Student: The target is a RidA family protein from Bacteroidota: MTRIGVWVCFVLFLFTTSACNNNNDRKEYSDQKSTGAKHKWHWDNEHRQNEDAGYAQVVKVGNMLYISGIPTEDLSPKGIDQVYRALGKCLMANGASFADVVKETLYTTDIETMKKYNDVRKKFYKGDFPAATWVQISRLYEPDCKLEVELIAQLTDGK

The starting binder is an 84-residue minibinder: QLDAFLASLTPEQRIAFAAFRAAAENIDPDEDPDDFILDFRLGNPPPDASGNANPEEIGAAFEKLGREHYFFLRRFLQEPRRRR

This is the structural model for those sequences.
């Protein structure tokens, strides 16, 4: 029963497992036309995320990327860094970087700790910051999680 | 393949890829290739990899390289050859 909770909280470890490389990459480029189709991206085990948990890690519609939140229990600089590294992987696998992020929404149970460690996150943007909303909430989906960050990014020029 | 890839790069990108290639020879086989690529895009290459090159200049050149050639770079890190 805790496997689903661990899955949501520890997405970082689950997505870092070695991917099968046979059908790697998924041909996500060839079928896109202007804005109609949704293209989905999942961590290496698509079955667990899509079928068992019922969500995609990234949805691409036209040039827009909608990235599902990455949670952590760890509000230390290391835990925050790992959240943003996981977001970076989502961006890179879908043709983007932090420079393409247009909106960041940050949910936390401890806003003062997130303010204290803001420099950990700022390094990823290299001074080109997105629109951002930060809110303190009473709890995340899993009760031990303390931070979750979601992003929206816009690809440039036919990406 | 490798020759065509190298021919597609700017001089700055070739310098950045050379640093990437050199650092990849010592990569821990358990290291996440995406963390390795991300470090270069952020201008944080392994301490030994930049040589004489400015890490910020490597990061800037690598940002475009990493965006346009992500799958090649990722596959390069996962190649069966011994890179340890």

Where do they meet?

Tutor: The binder's third and fourth helices face a target helix bearing Arg85, Lys89, Met92 and Ala93, along with nearby Ser97, Asp100, Phe124 and Lys126. All structures and binding effects here are computed, not measured. Each variant makes swaps in the binder and is compared with the reference, the best design so far.

Student: Binder Arg41 rests on target Met92 and has a backbone hydrogen bond to Lys126, while binder Arg67 forms a salt bridge with target Asp100. Is binding worse or better with p.Arg41Ser/p.Arg67Asp?

Tutor: Worse, by prediction. The binder shifts, and Ser41 keeps the backbone bond but loses Met92. Asp67 pairs with target Lys159, yet sits near the like charge of Asp100. Lost packing and repulsion could both contribute.

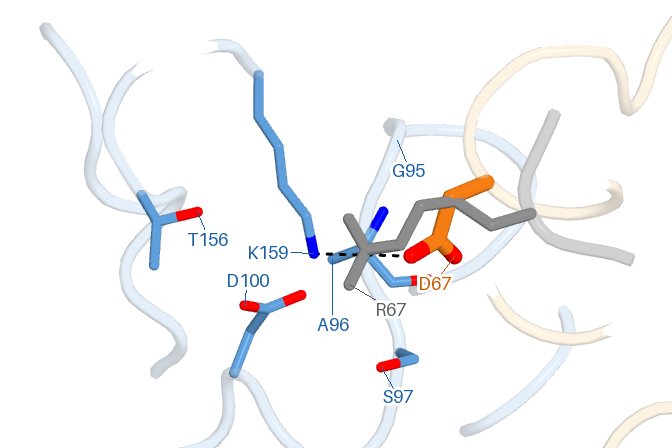
The p.Arg67Asp swap near target Asp100 and Lys159, with the old side chain gray, the new one orange and target residues blue. Dashes in these pictures mark polar contacts in a single prediction; the text follows the consensus of the predictions, so the two can differ.

Student: Binder Phe71, on the fourth helix, lies against target Tyr29. Weaker or stronger: the binder with p.Phe71Tyr?

Tutor: Stronger in the model, so this becomes the reference. The pose shifts, and Tyr71 packs against target Ala93 and hydrogen-bonds to its backbone. The added hydroxyl probably gives the ring a specific anchor.

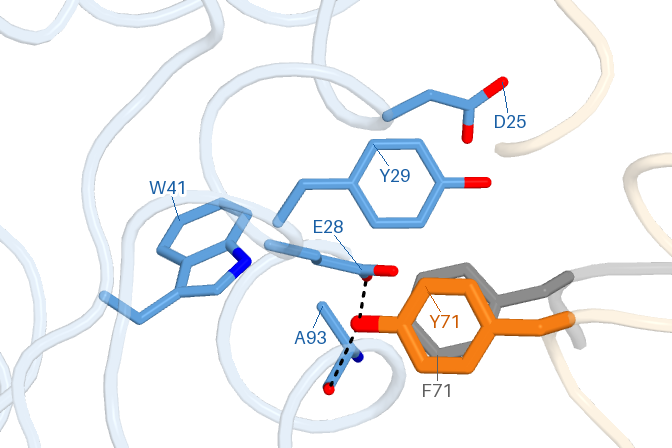
The p.Phe71Tyr swap with target Tyr29 and Ala93.

Student: Binder Leu38, on the third helix, touches target Arg85 and Met92, and binder Glu63 now pairs with target Lys126. Is p.Leu38Val/p.Glu63Gln a weaker or stronger partner?

Tutor: Far weaker, it appears, with no reliable complex predicted. Valine shortens a nonpolar contact and glutamine removes a salt bridge's charge, but this pair cannot tell us which matters more.

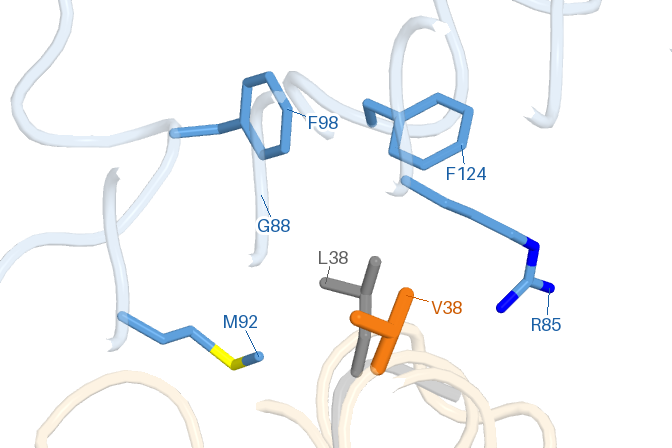
The p.Leu38Val swap among target Arg85, Met92 and Phe98.

Student: Besides Leu38 on that patch, the binder has Tyr70 against target Met92 and Ala93. Is binding worse or better with p.Leu38Trp/p.Tyr70Leu?

Tutor: Predicted to be much worse, and the binder's placement is uncertain. Tryptophan may crowd the space leucine fills, while Leu70 gives up a broad aromatic face. Either could spoil the fit around Met92.

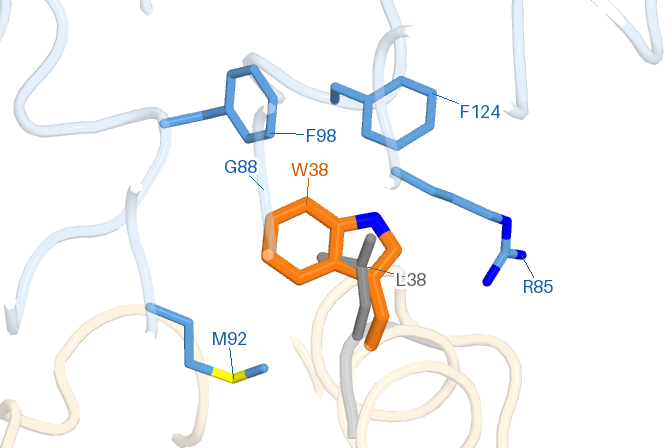
The p.Leu38Trp swap among target Arg85, Met92 and Phe124.

Student: Binder Asp39 forms a salt bridge with target Arg85, and binder Tyr71 holds target Ala93. Weaker or stronger with p.Asp39Lys/p.Tyr71His?

Tutor: Much weaker by calculation, without a trustworthy arrangement. Lysine would bring positive charge toward Arg85, and the shorter histidine may not reach the Ala93 backbone. Their effects cannot be separated.

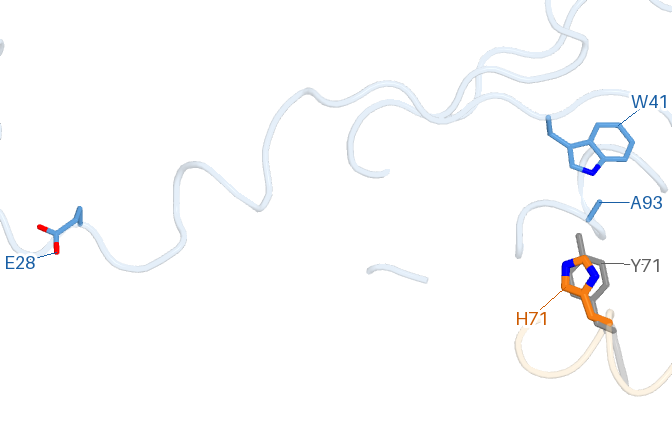
The p.Tyr71His swap near target Trp41 and Ala93.

Student: Binder Arg41 still contacts target Met92 and Lys126, and binder Arg67 bonds to target Ser97 and Asp100. Is p.Arg41Leu/p.Arg67Trp a weaker or stronger partner?

Tutor: Far weaker, the prediction suggests, with no convincing binding mode. Tryptophan cannot replace the salt bridge and is bulky for this polar edge. Branched leucine might also fit less well than a long, flexible side chain.

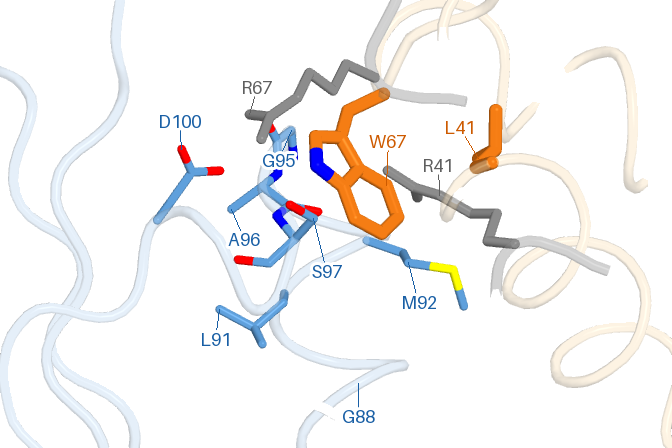
The p.Arg41Leu/p.Arg67Trp swaps, overlaid on the earlier pose near target Met92, Ser97 and Asp100.

Student: Binder Asp34, early in the third helix, lies against target Lys89. Is binding worse or better with p.Asp34Lys?

Tutor: Much worse in the prediction, which no longer places the binder with confidence. This swap stands alone, so the loss belongs to it. A new positive charge near target Lys89 and Arg85 is probably repelled.

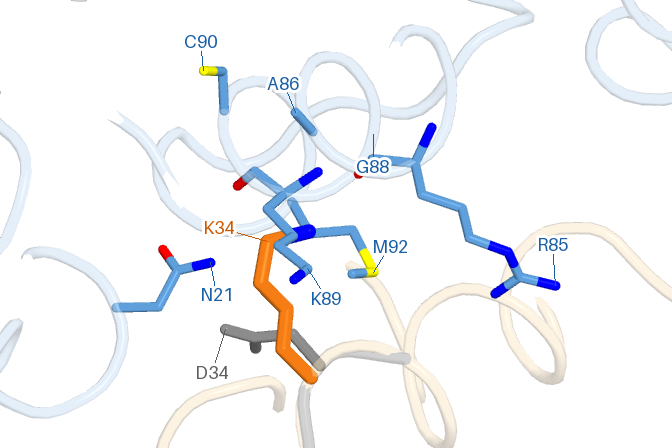
The p.Asp34Lys swap, overlaid on the earlier pose near target Arg85 and Lys89.

Student: Binder Arg67 has its bonds to target Ser97 and Asp100, while binder Arg74 only grazes target Asn21 and Asn24. Weaker or stronger with p.Arg67Lys/p.Arg74Lys?

Tutor: Computed to be stronger, and both swaps carry forward. The binder repositions, with Lys67 against target Ala93, Asn94 and Gly95, and Lys74 making no lasting contact. Slimmer lysine may settle more easily along that turn, though neither swap earns the credit alone.

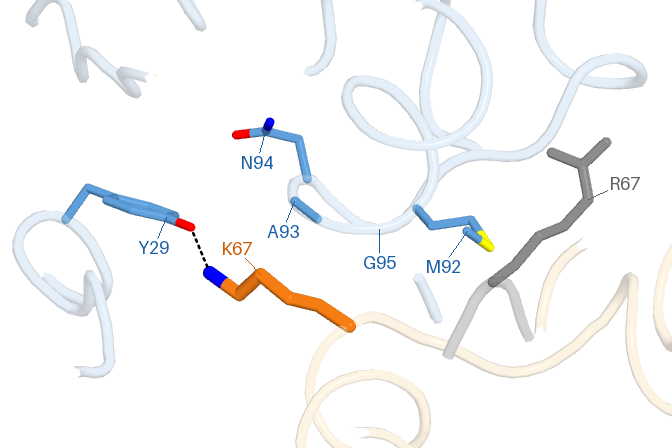
The p.Arg67Lys swap near target Ala93, Asn94 and Gly95, with the old binder overlaid on the new pose.

Student: Binder Glu79 sits in a loop without consistent target contact. Is p.Glu79Ser a weaker or stronger partner?

Tutor: Apparently neither; the prediction is about the same, and the reference stays. Ser79 makes no regular contact either, which probably explains why losing the charge matters so little.

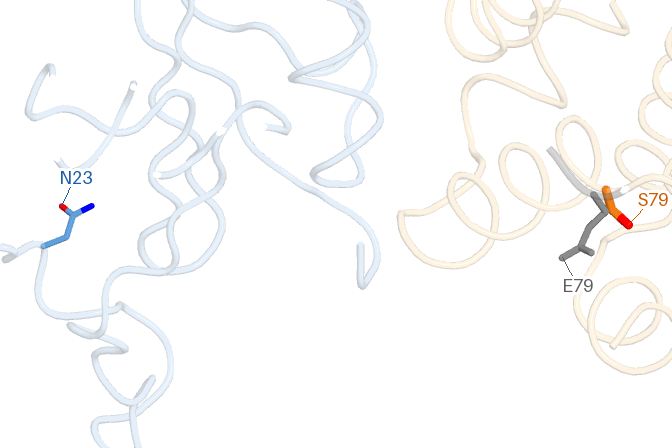
The p.Glu79Ser swap with target Asn23.

Student: Binder Glu63 touches target Ser97 and pairs with Lys126, whereas binder Arg75 has no stable contact. Is binding worse or better with p.Glu63Ile/p.Arg75Ser?

Tutor: Worse, as modelled. Ile63 merely brushes target Ser97, Ala99, Lys126 and Lys159, and Ser75 stays disengaged. The backbone bond to Lys126 passes from binder Arg41 to Leu42. Isoleucine plausibly suits these polar neighbours poorly, though the second swap may contribute.

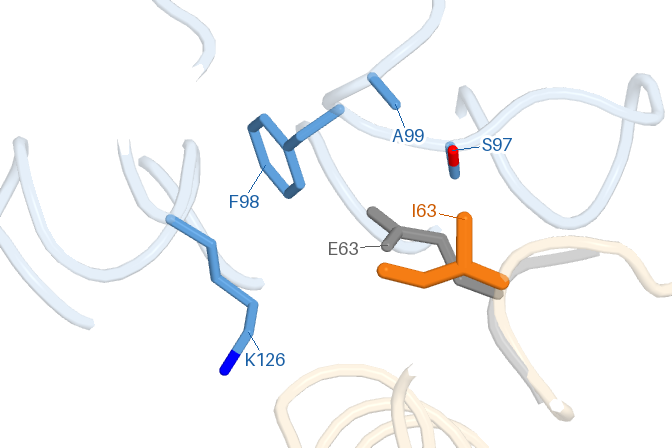
The p.Glu63Ile swap near target Ser97, Ala99 and Lys126.

Student: Binder Tyr71 still packs and hydrogen-bonds at target Ala93. Weaker or stronger with p.Tyr71Ala?

Tutor: Predicted weaker. Ala71 loses that hold, and binder Lys67 loses target Asn94. Since tyrosine also outperforms phenylalanine, a ring that carries a hydroxyl to the target backbone seems to be what helps.

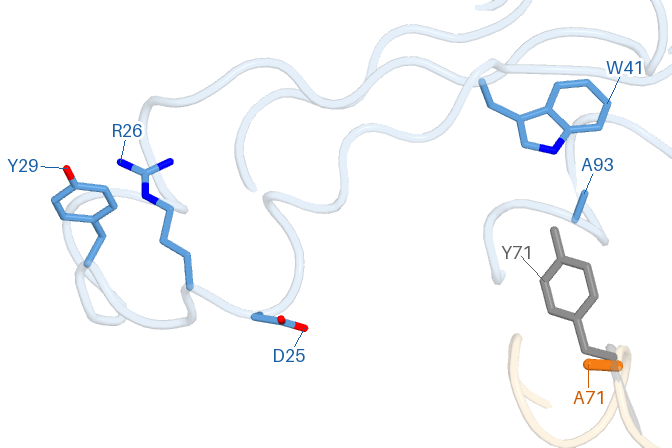
The p.Tyr71Ala swap near target Tyr29 and Ala93.

Student: Back at binder Leu38, against target Arg85 and Met92, is p.Leu38Val alone a weaker or stronger partner?

Tutor: Far weaker, it appears from the model. Yet Val38 touches both residues, and binder Asp35 even gains a backbone hydrogen bond to Arg85, so the contacts do not explain the drop. Valine may fill the space less well, and its branching near the backbone is less favorable in a helix. It could account for the earlier loss alongside p.Glu63Gln.

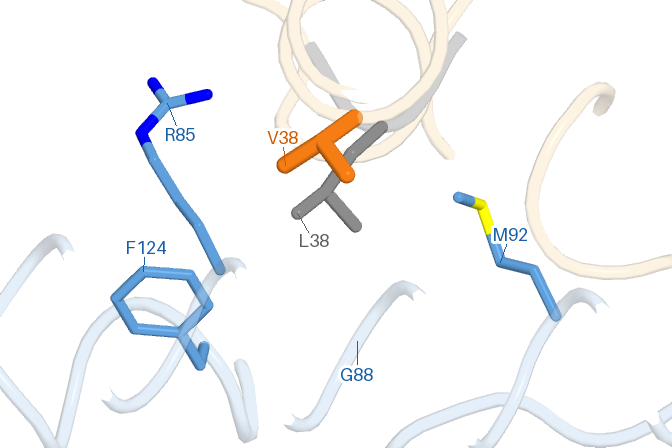
The p.Leu38Val swap among target Arg85, Gly88, Met92 and Phe124.

Student: Binder Glu25, on the second helix, has no persistent target contact. Binder Arg41 rests on target Met92 and hydrogen-bonds to the Ala96 backbone, besides its bond to Lys126. Is binding worse or better with p.Glu25Gln/p.Arg41Met?

Tutor: Predicted better, and both swaps enter the reference. Gln25 stays off the interface, while Met41 packs against target Met92 and Ser97 and keeps the backbone bond to Lys126. In the shifted pose, binder Leu42 meets Lys126, and binder Glu63 trades that salt bridge for a hydrogen bond to Ser97, close to the like-charged Asp100. Binder Lys67 leaves target Asn94. Methionine may offer arginine's flexible packing without its charge, but Gln25 could also contribute.

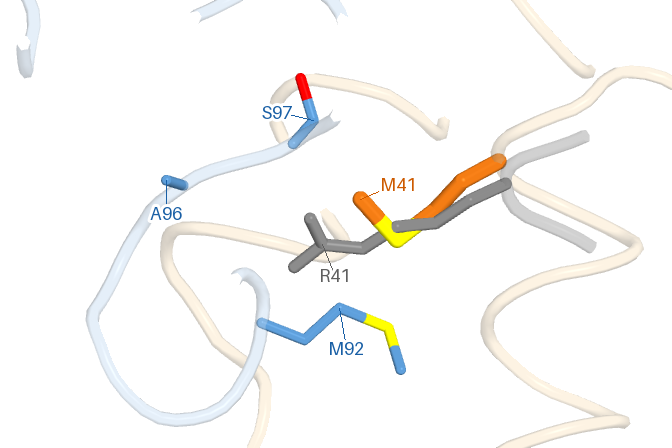
The p.Arg41Met swap with target Met92, Ala96 and Ser97.

Student: Binder Gly66 makes no steady contact, and binder Lys67 now lies along target Gly95 and Ala96, pairing with Asp100. Is p.Gly66Asp/p.Lys67Arg weaker or stronger?

Tutor: Neither, by prediction, so the reference holds. The pose moves: Asp66 skims target Gly95, and Arg67 lies on target Tyr29, Ala93, Asn94 and Gly95. Binder Glu63 regains Lys126 and adds a backbone bond to target Lys159, but loses its hydrogen bond to Ser97. Binder Met41 and Leu42 also lose some packing. Gains and losses may roughly cancel.

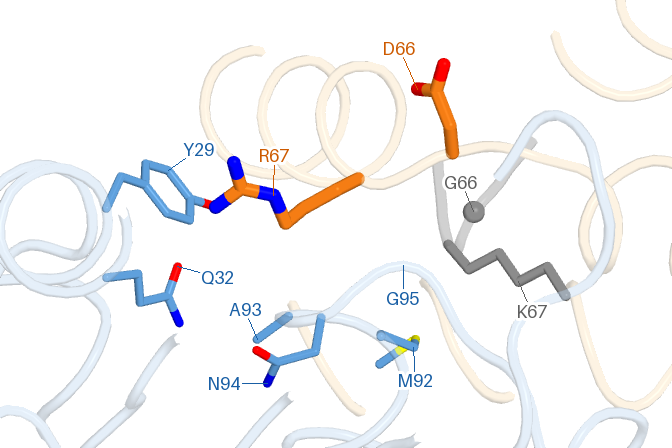
The p.Gly66Asp/p.Lys67Arg swaps near target Tyr29, Ala93 and Gly95, with the old binder overlaid on the new pose.

Student: Binder Ile15, on the second helix, has no regular target contact, and Lys67 has the same partners as before. Is p.Ile15Ala/p.Lys67Arg a weaker or stronger partner?

Tutor: Weaker, the calculation suggests. Ala15 stays clear of the target. With another shift, Arg67 lies on target Gly95, Ala96 and Ser97 without the Asp100 salt bridge, and binder Tyr71 reaches target Asn23. That bridge also goes in the previous variant at no net cost, so Ala15 may matter, perhaps by loosening the binder's own fold.

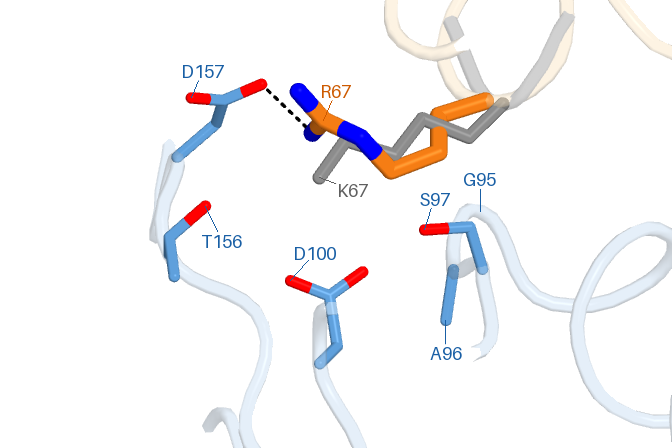
The p.Lys67Arg swap near target Gly95, Ser97 and Asp100, with the old binder overlaid on the new pose.

Student: Binder Tyr70 covers target Met92 and Ala93, while binder Lys74 has no lasting contact. Is binding worse or better with p.Tyr70Gln/p.Lys74Met?

Tutor: Much worse by prediction, with no dependable complex. Losing the ring over that nonpolar patch is the likelier cause and fits the earlier variant containing Leu70, but neither variant isolates position 70.

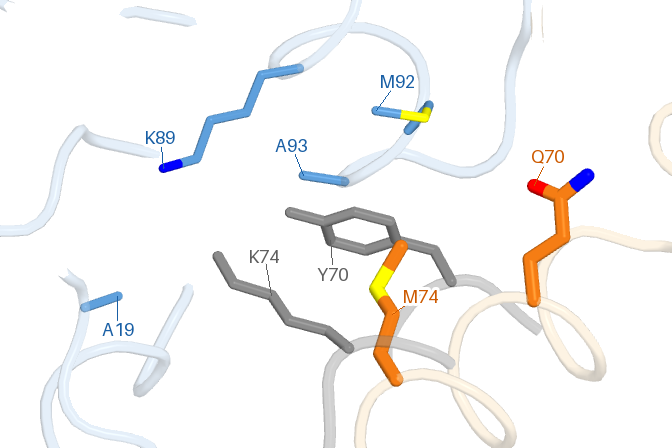
The p.Tyr70Gln/p.Lys74Met swaps, overlaid on the earlier pose near target Lys89, Met92 and Ala93.

Student: Which design comes out best overall?

Tutor: The one with p.Glu25Gln/p.Arg41Met/p.Arg67Lys/p.Phe71Tyr/p.Arg74Lys, predicted to be far better than the start and to have a confident interface: QLDAFLASLTPEQRIAFAAFRAAAQNIDPDEDPDDFILDFMLGNPPPDASGNANPEEIGAAFEKLGKEHYYFLKRFLQEPRRRR

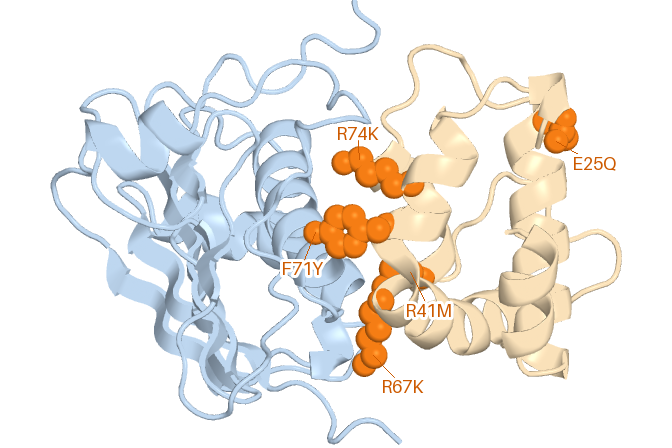
The whole final complex, with the target pale blue, the binder pale orange and side chains that differ from the start as orange spheres.

Student: So what does this target want from a binder?

Tutor: The predictions favor nonpolar cover for target Met92, supplied by binder Ile37, Leu38, Met41 and Tyr70, with Leu42 against target Phe124 and Lys126. They favor leucine at 38, where even valine costs heavily, and tyrosine at 71 to bond with the target's Ala93 backbone.

Around that core, they favor acidic binder residues at 34, 35 and 39, facing target Lys89 and Arg85. Paired swaps point more tentatively to flexible methionine at 41, an aromatic ring at 70, a polar side chain such as glutamate at 63 beside target Ser97, and lysine at 67 near target Asp100.

Above all, they argue against lysine at 34 and a shortened side chain at 38. With less certainty, they also disfavor positive charge at 39, tryptophan at 38, and an acidic or bulky aromatic residue at 67.